The target is Peptidase M15 from Pseudomonadota.

Target sequence: MSEHFQPKEFASKDGKPSPYPLVVQQGLYDLLEMLRAKFGKAIYINSGYRSPEHNAAVGGVKNSYHVQGMAADIRPRHGKDFEKELGRLKIIANKECPGGVGFYKNFVHVDFGPYRRWNG

Starting minibinder sequence: SKKEVARLARKAFFSSNKMGRMAKLGLHKTKEFKRVLKRTKRLIKKLKKLAGGRYKSFIKFMERKYNKYKKLSKQ

The two are predicted to dock like this:
């Protein structure tokens, strides 16, 4: 856990209890805290840990960093400024994340695996 | 290259995460922790030298975290 992020925010969306905090690696909390410090506003987690079953159901790759507790799909607060703030968050992630960054319509994926950039 | 600098940044990140894990386990007074502190400082220093202005916020975050755990190791 960390100052701004609690283990339950990363729980699998399929309703299965995360076995975790042990599955969500401390590095993910650190990555998100670094991004939040630069972003200056709350960061919301659309998807954190995914069980292998849930990951398959949403079309995730078998070795997804979400299954390893190393990735999160993040967004700013919903609202009228959402598009502007998502763009700002994507720029920060692109510049500062040493791992993977995926750019999606309504969120940005970040992980601390190998350096990668892609459009979703 | 971008990938080599990113690889160095990831090494610093992993070393820093190890500091956090060890501190949570109460190991922040050990020689092993001091070795991880030294490795983390060295990696951050090398990253600053090679990043060419990239990773500025990442480096500041890593330096703040290093200083926190260095202080904790002395208390």
């Amino acid at each position: 856990m960390s100052e701004h992020f609690q283990p339950k925010e990363f729980a699998s969306k399929d309703g299965k209890p995360s076995p975790y905090p042990l599955v969500v690696q401390q590095g993910l909390y650190d990555l998100l805290e670094m991004l939040r410090a630069k972003f200056g506003k709350a960061i919301y987690i659309n998807s954190g840990y995914r069980s292998p079953e849930h990951n398959a159901a949403v079309g995730g790759v078998k070795n997804s960093y979400h299954v390893q507790g190393m990735a999160a799909d993040i967004r700013p607060r919903h609202g009228k400024d959402f598009e502007k703030e998502l763009g700002r968050l994507k720029i920060i992630a692109n510049k500062e994340c040493p791992g993977g960054v995926g750019f999606y319509k309504n969120f940005v994926h970040v992980d601390f695996g190998p350096y990668r950039r892609w459009n979703g | 290259s971008k990938k080599e600098v990113a690889r160095l940044a990831r090494k610093a990140f992993f070393s820093s995460n190890k500091m956090g894990r060890m501190a949570k386990l109460g190991l922040h007074k050990t020689k092993e922790f001091k070795r991880v502190l030294k490795r983390t400082k060295r990696l951050i220093k090398k990253l600053k030298k090679l990043a060419g202005g990239r990773y500025k916020s990442f480096i500041k975050f890593m330096e703040r975290k290093y200083n926190k755990y260095k202080k904790l190791s002395k208390q």

The structures and binding outcomes described here are all computed predictions, with no affinity measurements behind them.

The first trial changes the binder's first helix with p.Phe14Arg + p.Asn17Ser and is predicted to bind more tightly. Phe14 rests against target Phe112, and arginine keeps that contact while adding a hydrogen bond to the Phe112 backbone. Asn17 only grazes target Gly27 and Asp30, whereas the shorter serine hydrogen-bonds to Asp30. Nearby, binder Arg10 trades its bond to the Phe112 backbone for one to the backbone of target Pro98. Either substitution could account for the gain, and both enter the template, the best design so far, on which the next trial is built.

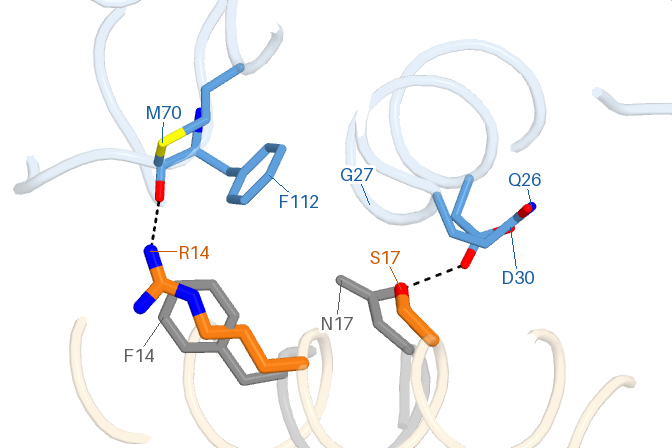
Close-up of p.Phe14Arg + p.Asn17Ser, with old side chains in gray, new ones in orange and target residues, including Gly27, Asp30 and Phe112, in blue. Dashes in these pictures mark polar contacts in a single prediction; the discussion ignores those that don't recur across predictions.

With p.Lys3Arg + p.Ala9Phe + p.Lys24Glu + p.Tyr55Thr, predicted binding is much weaker, and no reliable bound arrangement emerges. The binder's two lysines have only glancing contacts, but Ala9 and the loop residue Tyr55 both lie against target Pro98, with Tyr55 also covering Glu96. Phenylalanine may crowd the proline, while threonine may fall short of it. The template stays.

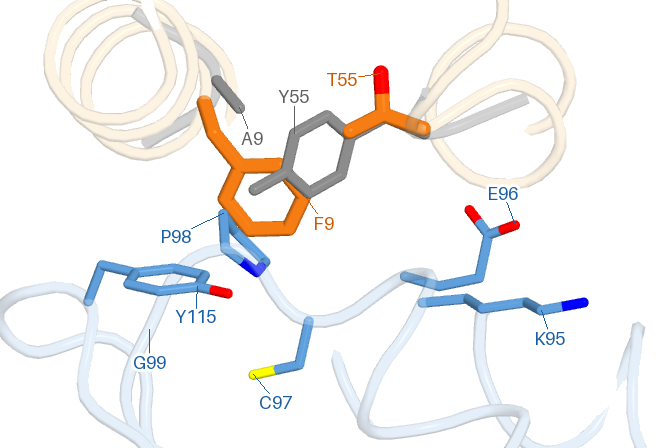
The p.Ala9Phe and p.Tyr55Thr substitutions, overlaid on the earlier pose, near target Glu96 and Pro98.

Next, p.Ala6Ser + p.Arg21Met is predicted to diminish binding. Both first-helix positions keep their target partners, Tyr115 for residue 6 and Gln26 for residue 21. Ser6 gains a hydrogen bond to the target's Pro98 backbone, but binder Arg10 loses its own, so the two may be competing for one carbonyl. A new hydrogen bond need not be a net gain, and the pair is dropped.

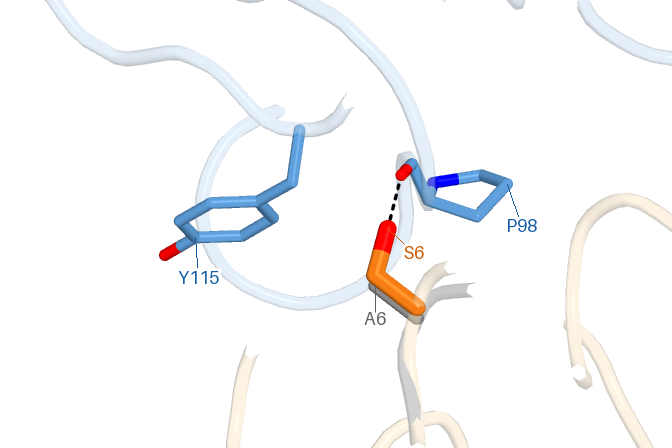
The p.Ala6Ser substitution beside target Pro98 and Tyr115.

In the third helix, p.Phe58Lys + p.Lys65Glu is predicted to be very harmful, leaving the binder's placement uncertain. Phe58 sits against target Met34 and Pro98, a nonpolar surface that probably accepts a charge poorly. Lys65 forms a salt bridge with target Asp30, so glutamate would turn attraction into repulsion. Either could explain the result, and neither is kept.

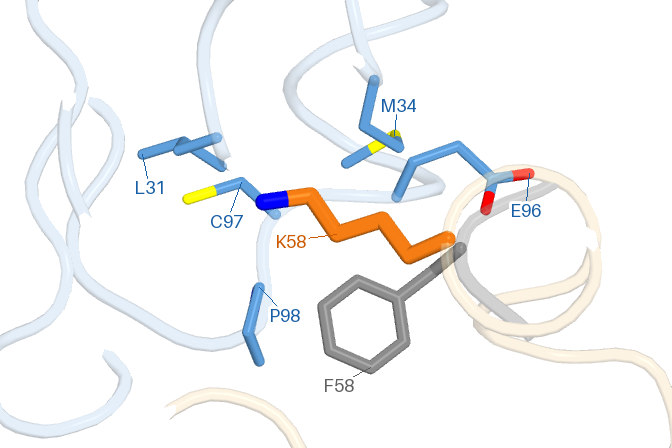
The p.Phe58Lys substitution, superimposed on the earlier pose, among target Leu31, Met34 and Pro98.

The variant p.Arg10Gln + p.Phe58Tyr is predicted to bind far more weakly. Gln10 preserves arginine's hydrogen bonds to the backbone of target Pro98 and Gly113, but no longer lies against Gly113 and Pro114. Tyr58 keeps the contacts of phenylalanine. Arginine's reach and charge may matter beyond its hydrogen bonds, although the tyrosine hydroxyl could also carry an unseen cost. The template is unchanged.

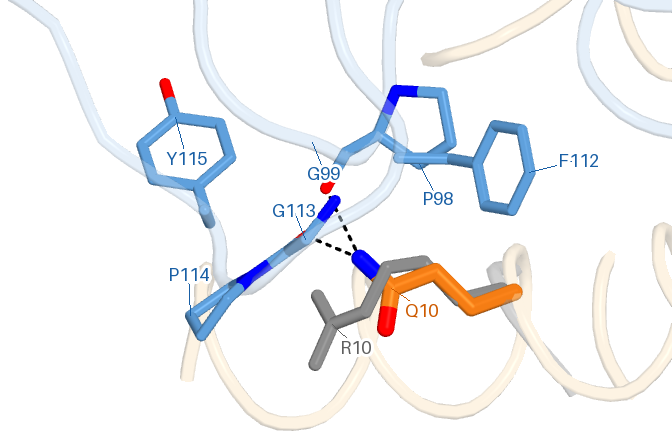
The p.Arg10Gln substitution with target Pro98, Gly113 and Pro114.

For p.Arg10Lys + p.Arg14Gln, predicted binding is again much weaker. Lys10 bonds to the target's Phe112 backbone but gives up Pro98, Gly113 and Pro114. Gln14 makes no lasting contact, and binder Ala9 slips off Pro98. Lysine retains the charge, yet it lacks the flat guanidinium group that lets arginine bridge carbonyls while lying along a surface. Both arginines remain in the template.

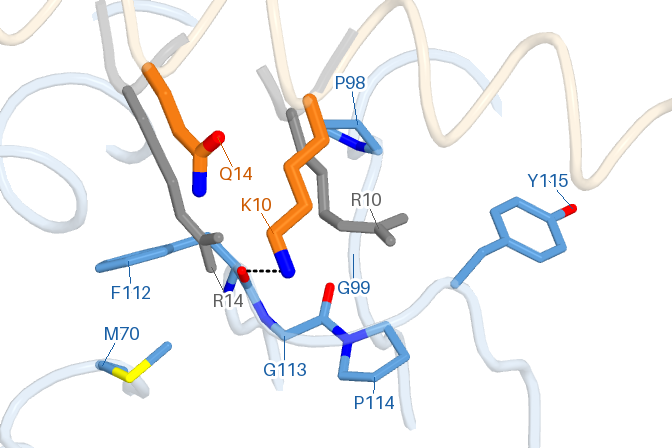
The p.Arg10Lys + p.Arg14Gln pair near target Pro98, Phe112, Gly113 and Pro114.

The trial of p.Ala6Leu + p.Ser57Tyr is predicted to diminish binding sharply and yields no trustworthy complex. Ala6 nestles against target Tyr115. Ser57, in the third helix, touches target Lys38 and Glu96 and bonds to Glu96 through its backbone. Larger side chains at such close approaches may hold the helices away from the target, and both are discarded.

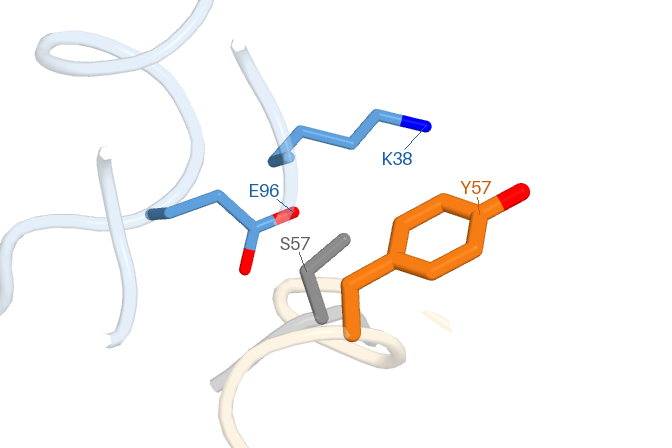
The p.Ser57Tyr substitution, placed on the earlier pose, beside target Lys38 and Glu96.

With p.Phe13Ile + p.Phe61Gln, the binder is predicted to bind more weakly. Phe13 spans target Gly27, Asp30, Leu31 and Phe112, of which isoleucine retains only Phe112. Phe61 covers target Glu33 and Met34, whereas glutamine merely brushes Met34. Binder Ser57 also loses its backbone bond to Glu96. Fresh contacts elsewhere, such as binder Phe58 with target Leu31, apparently do not compensate, so the template stands.

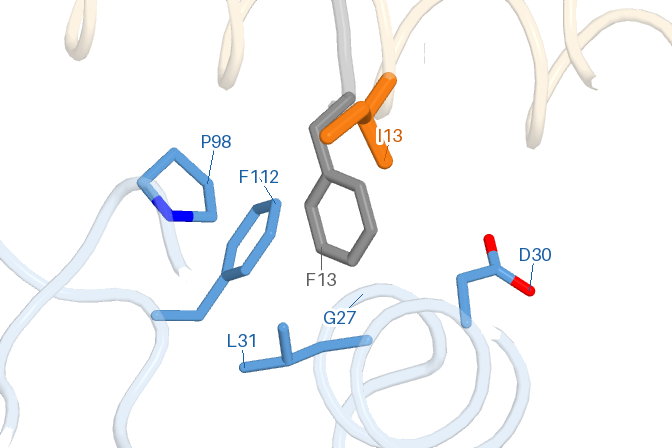
The p.Phe13Ile substitution among target Gly27, Asp30, Leu31 and Phe112.

The pair p.Arg10Tyr + p.Phe61Trp is predicted to be severely harmful, and the model cannot place the binder with confidence. Tyrosine is unlikely to reproduce arginine's bridge between the target's Pro98 and Gly113 backbones, and tryptophan may be too broad for the site over Glu33 and Met34. Neither is adopted.

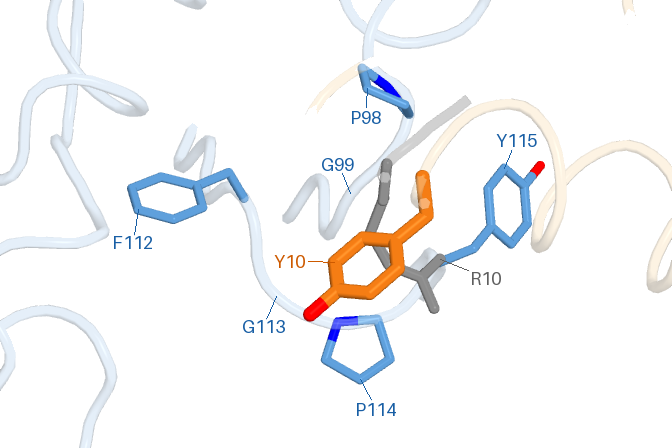
The p.Arg10Tyr substitution near target Pro98, Gly113 and Pro114.

Next comes p.Lys24Arg + p.Ser57Ala, which is predicted to be helpful. Lys24, in the first helix, only skims target Met1, while arginine lies against target Gln26 and hydrogen-bonds to it. Ala57 keeps serine's contacts with target Lys38 and Glu96, including the backbone bond, which needs no hydroxyl. Alanine also favors helix formation, so the gain could come from either position. Both join the template.

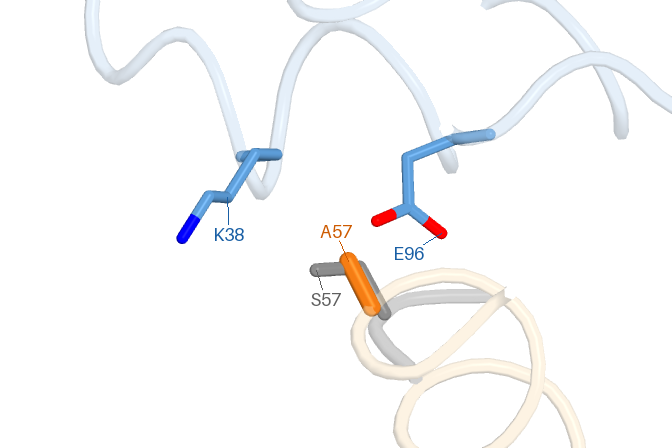
The p.Ser57Ala substitution with target Lys38 and Glu96.

Introducing p.Phe13Pro + p.Ala57Pro is predicted to diminish binding greatly, with no dependable docking. Proline lacks a backbone amide hydrogen and tends to distort helices. At binder position 13 it also removes the ring covering target Leu31 and Phe112, and at 57 it would probably prevent the backbone bond to target Glu96. The template is retained.

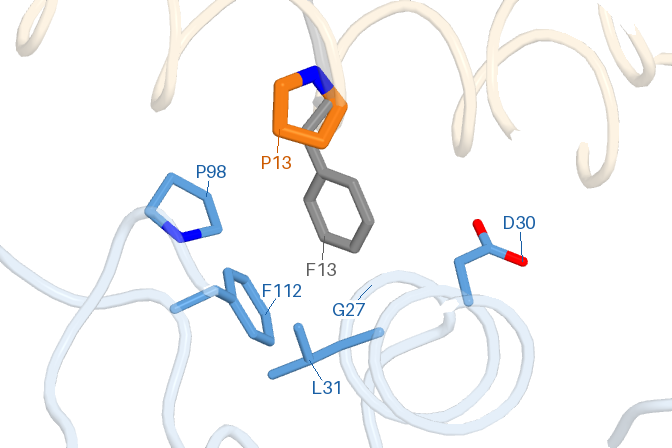
The p.Phe13Pro substitution, overlaid on the earlier pose, near target Leu31 and Phe112.

Predicted binding is far weaker for p.Ala9Ser + p.Lys65Leu, whose position on the target is unresolved. Serine brings a polar hydroxyl to the spot where alanine meets target Pro98, and leucine cannot form the salt bridge with target Asp30. Each gives up a good chemical match, though their shares of the loss are unknown. Both are set aside.

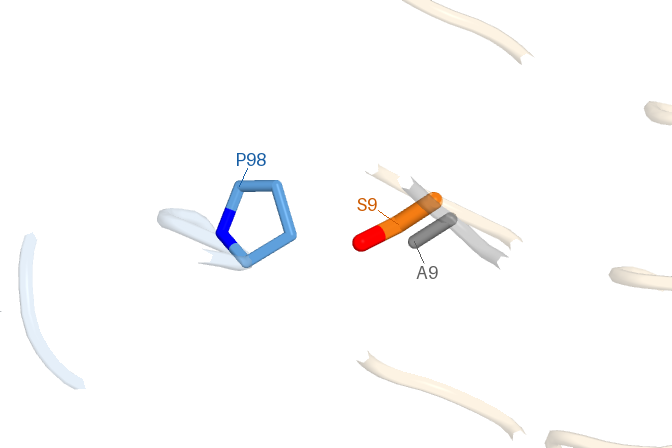
The p.Ala9Ser substitution, superimposed on the earlier pose, next to target Pro98.

The combination p.Phe13Met + p.Arg24Ser + p.Glu32Ala + p.Phe58Val is predicted to boost binding. Met13 leaves target Gly27 and Asp30, keeps Leu31 and Phe112, and now reaches Pro98. Val58 relinquishes Pro98 but lies against target Met34 and Glu96, with its backbone bond intact. Ser24 loses the hold on target Gln26, and position 32, in the second helix, has no stable contact before or after. Meanwhile, binder Ser17 settles against Gln26 and Phe61 against Asp30. Flexible methionine and compact valine may let the helices seat better, but no single substitution can be credited. All four pass into the template.

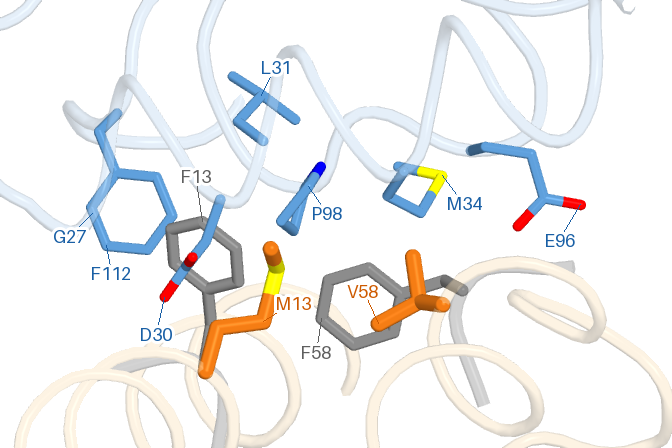
The p.Phe13Met and p.Phe58Val substitutions with target Leu31, Met34, Glu96, Pro98 and Phe112.

The set p.Lys2Phe + p.Lys3Glu + p.Ser17Gln + p.Lys65Gly is predicted to bind much more weakly and gives no convincing complex. In the template, Lys2 and Lys3 both rest on target Tyr115, while Ser17 and Lys65 both engage target Asp30. Glutamine may be too long for serine's hydrogen bond, and glycine removes the salt bridge and may loosen the third helix. None is carried forward.

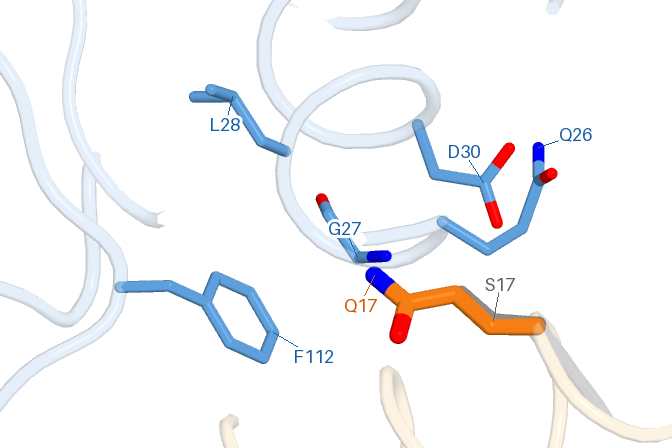
The p.Ser17Gln substitution, placed on the earlier pose, near target Gln26, Gly27 and Asp30.

Likewise, p.Ser17Phe + p.Tyr55Asp + p.Ala57Pro + p.Lys65Leu is predicted to be highly harmful, without a settled binding mode. Phe17 and Leu65 would strip target Asp30 of its polar partners. Asp55 puts a negative charge near target Glu96, and Pro57 threatens the backbone bond to that same residue. The template stays as it is.

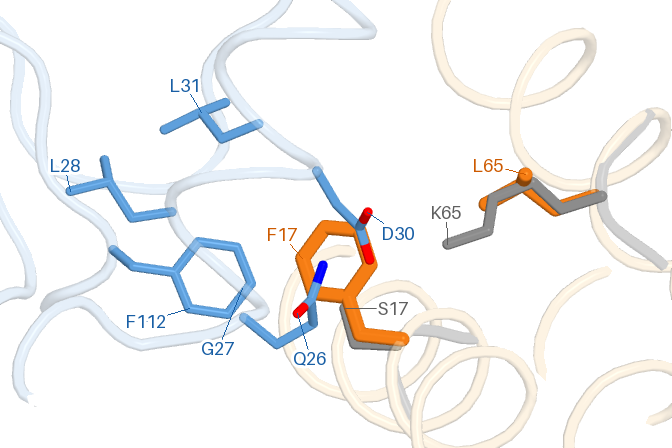
The p.Ser17Phe and p.Lys65Leu substitutions, overlaid on the earlier pose, around target Gln26, Gly27 and Asp30.

With p.Lys2Trp + p.Ala57His, predicted binding is much weaker. Trp2 still touches target Tyr115. His57 keeps alanine's contacts, adds target Met34, and hydrogen-bonds to the backbone of Met34 and Lys38, while binder Phe61 loses touch with target Asp30. These contacts do not explain so large a drop, although histidine's bulk may shift the helix. The pair is not kept.

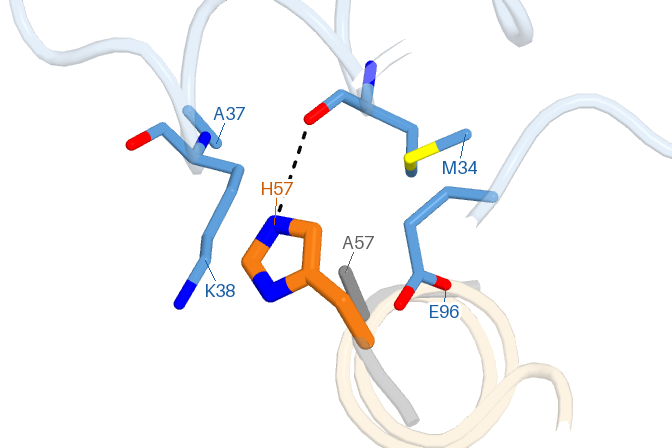
The p.Ala57His substitution beside target Met34, Lys38 and Glu96.

The variant p.Lys3Val + p.Arg10Phe + p.Met13Leu + p.Val58His is predicted to diminish binding steeply, and its placement is unreliable. Valine shortens a side chain that reaches target Tyr115, and phenylalanine cannot donate arginine's hydrogen bonds. Branched leucine may fit less well than methionine among target Leu31, Pro98 and Phe112, while histidine brings a polar ring to Met34. The template is unaltered.

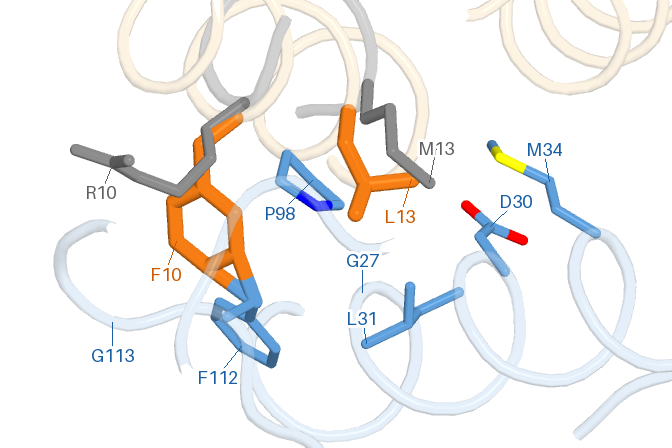
The p.Arg10Phe and p.Met13Leu substitutions among target Leu31, Pro98, Phe112 and Gly113.

For p.Ala6Tyr + p.Arg10Ile + p.Met13Ile + p.Arg14Lys, predicted binding is far weaker, with no credible bound structure. All four lie on the face of the first helix that meets the target around Pro98 and Phe112. Tyr6 may overfill the space by Pro98 and Tyr115, Ile10 forfeits the hydrogen bonds, and Ile13 and Lys14 alter the cover over Phe112. These are dropped too.

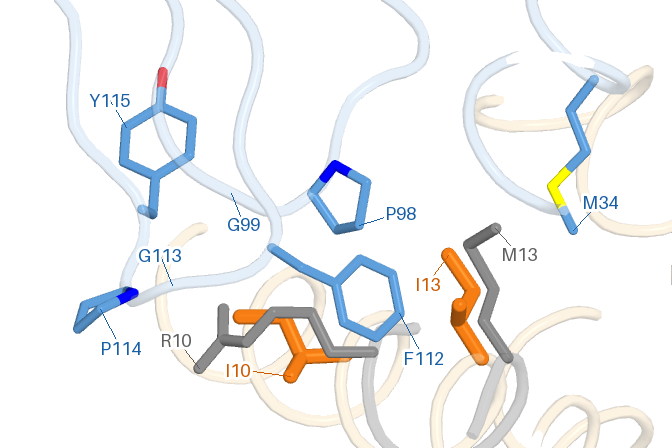
The p.Arg10Ile and p.Met13Ile substitutions near target Pro98, Phe112 and Gly113.

The set p.Ala6Val + p.Ala9Lys + p.Ser16Ala + p.Tyr55Asn is predicted to be very harmful, and no well-defined complex forms. Ser16 has only a marginal contact with target Asp30, but the other three binder positions all touch target Pro98. Valine and lysine may crowd it, while asparagine withdraws an aromatic surface. None enters the template.

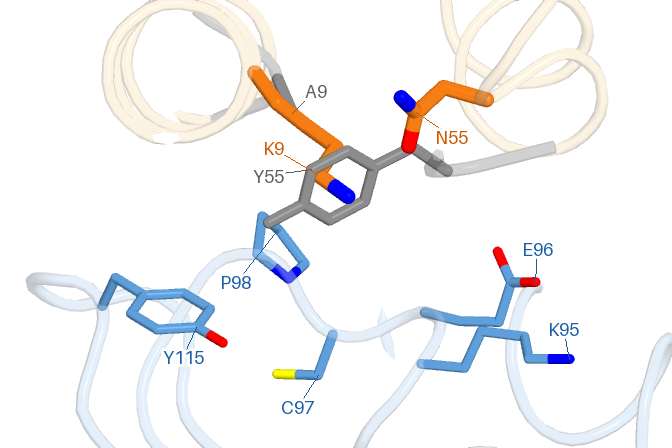
The p.Ala9Lys and p.Tyr55Asn substitutions near target Glu96 and Pro98.

The best design overall is therefore the template that acquired Met13 and Val58. It differs from the start by p.Phe13Met + p.Phe14Arg + p.Asn17Ser + p.Lys24Ser + p.Glu32Ala + p.Ser57Ala + p.Phe58Val and is predicted to bind far more tightly, with a confidently modelled interface.

Final sequence: SKKEVARLARKAMRSSSKMGRMASLGLHKTKAFKRVLKRTKRLIKKLKKLAGGRYKAVIKFMERKYNKYKKLSKQ

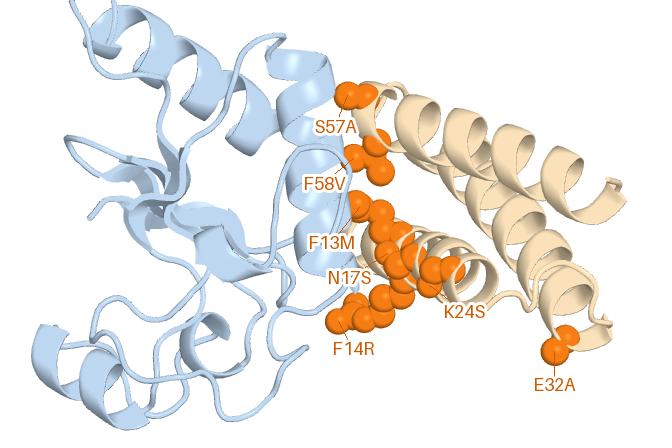
The whole final complex, with the target in pale blue, the binder in pale orange and side chains that differ from the start as orange spheres.

Because substitutions always came in groups, the preferences at each position are inferences. On the binder's first helix, the predictions favor arginine at 10, bonded to the target's Pro98 and Gly113 backbones, and every variant replacing it fares much worse. They favor alanines at 6 and 9 against Pro98, methionine at 13 over Leu31, Pro98 and Phe112, and arginine at 14 on Phe112. Target Asp30 appears to want polar partners, a serine at 17 and a lysine at 65. In the loop and third helix, the predictions favor tyrosine at 55, a small residue at 57 with its backbone free to bond to target Glu96, and nonpolar side chains against target Met34, with valine at 58 and phenylalanine at 61. They disfavor bulk at 6, 9 and 57, proline in the contacting helices, charged or strongly polar groups against the target's nonpolar patch, and loss of the positive charge facing Asp30.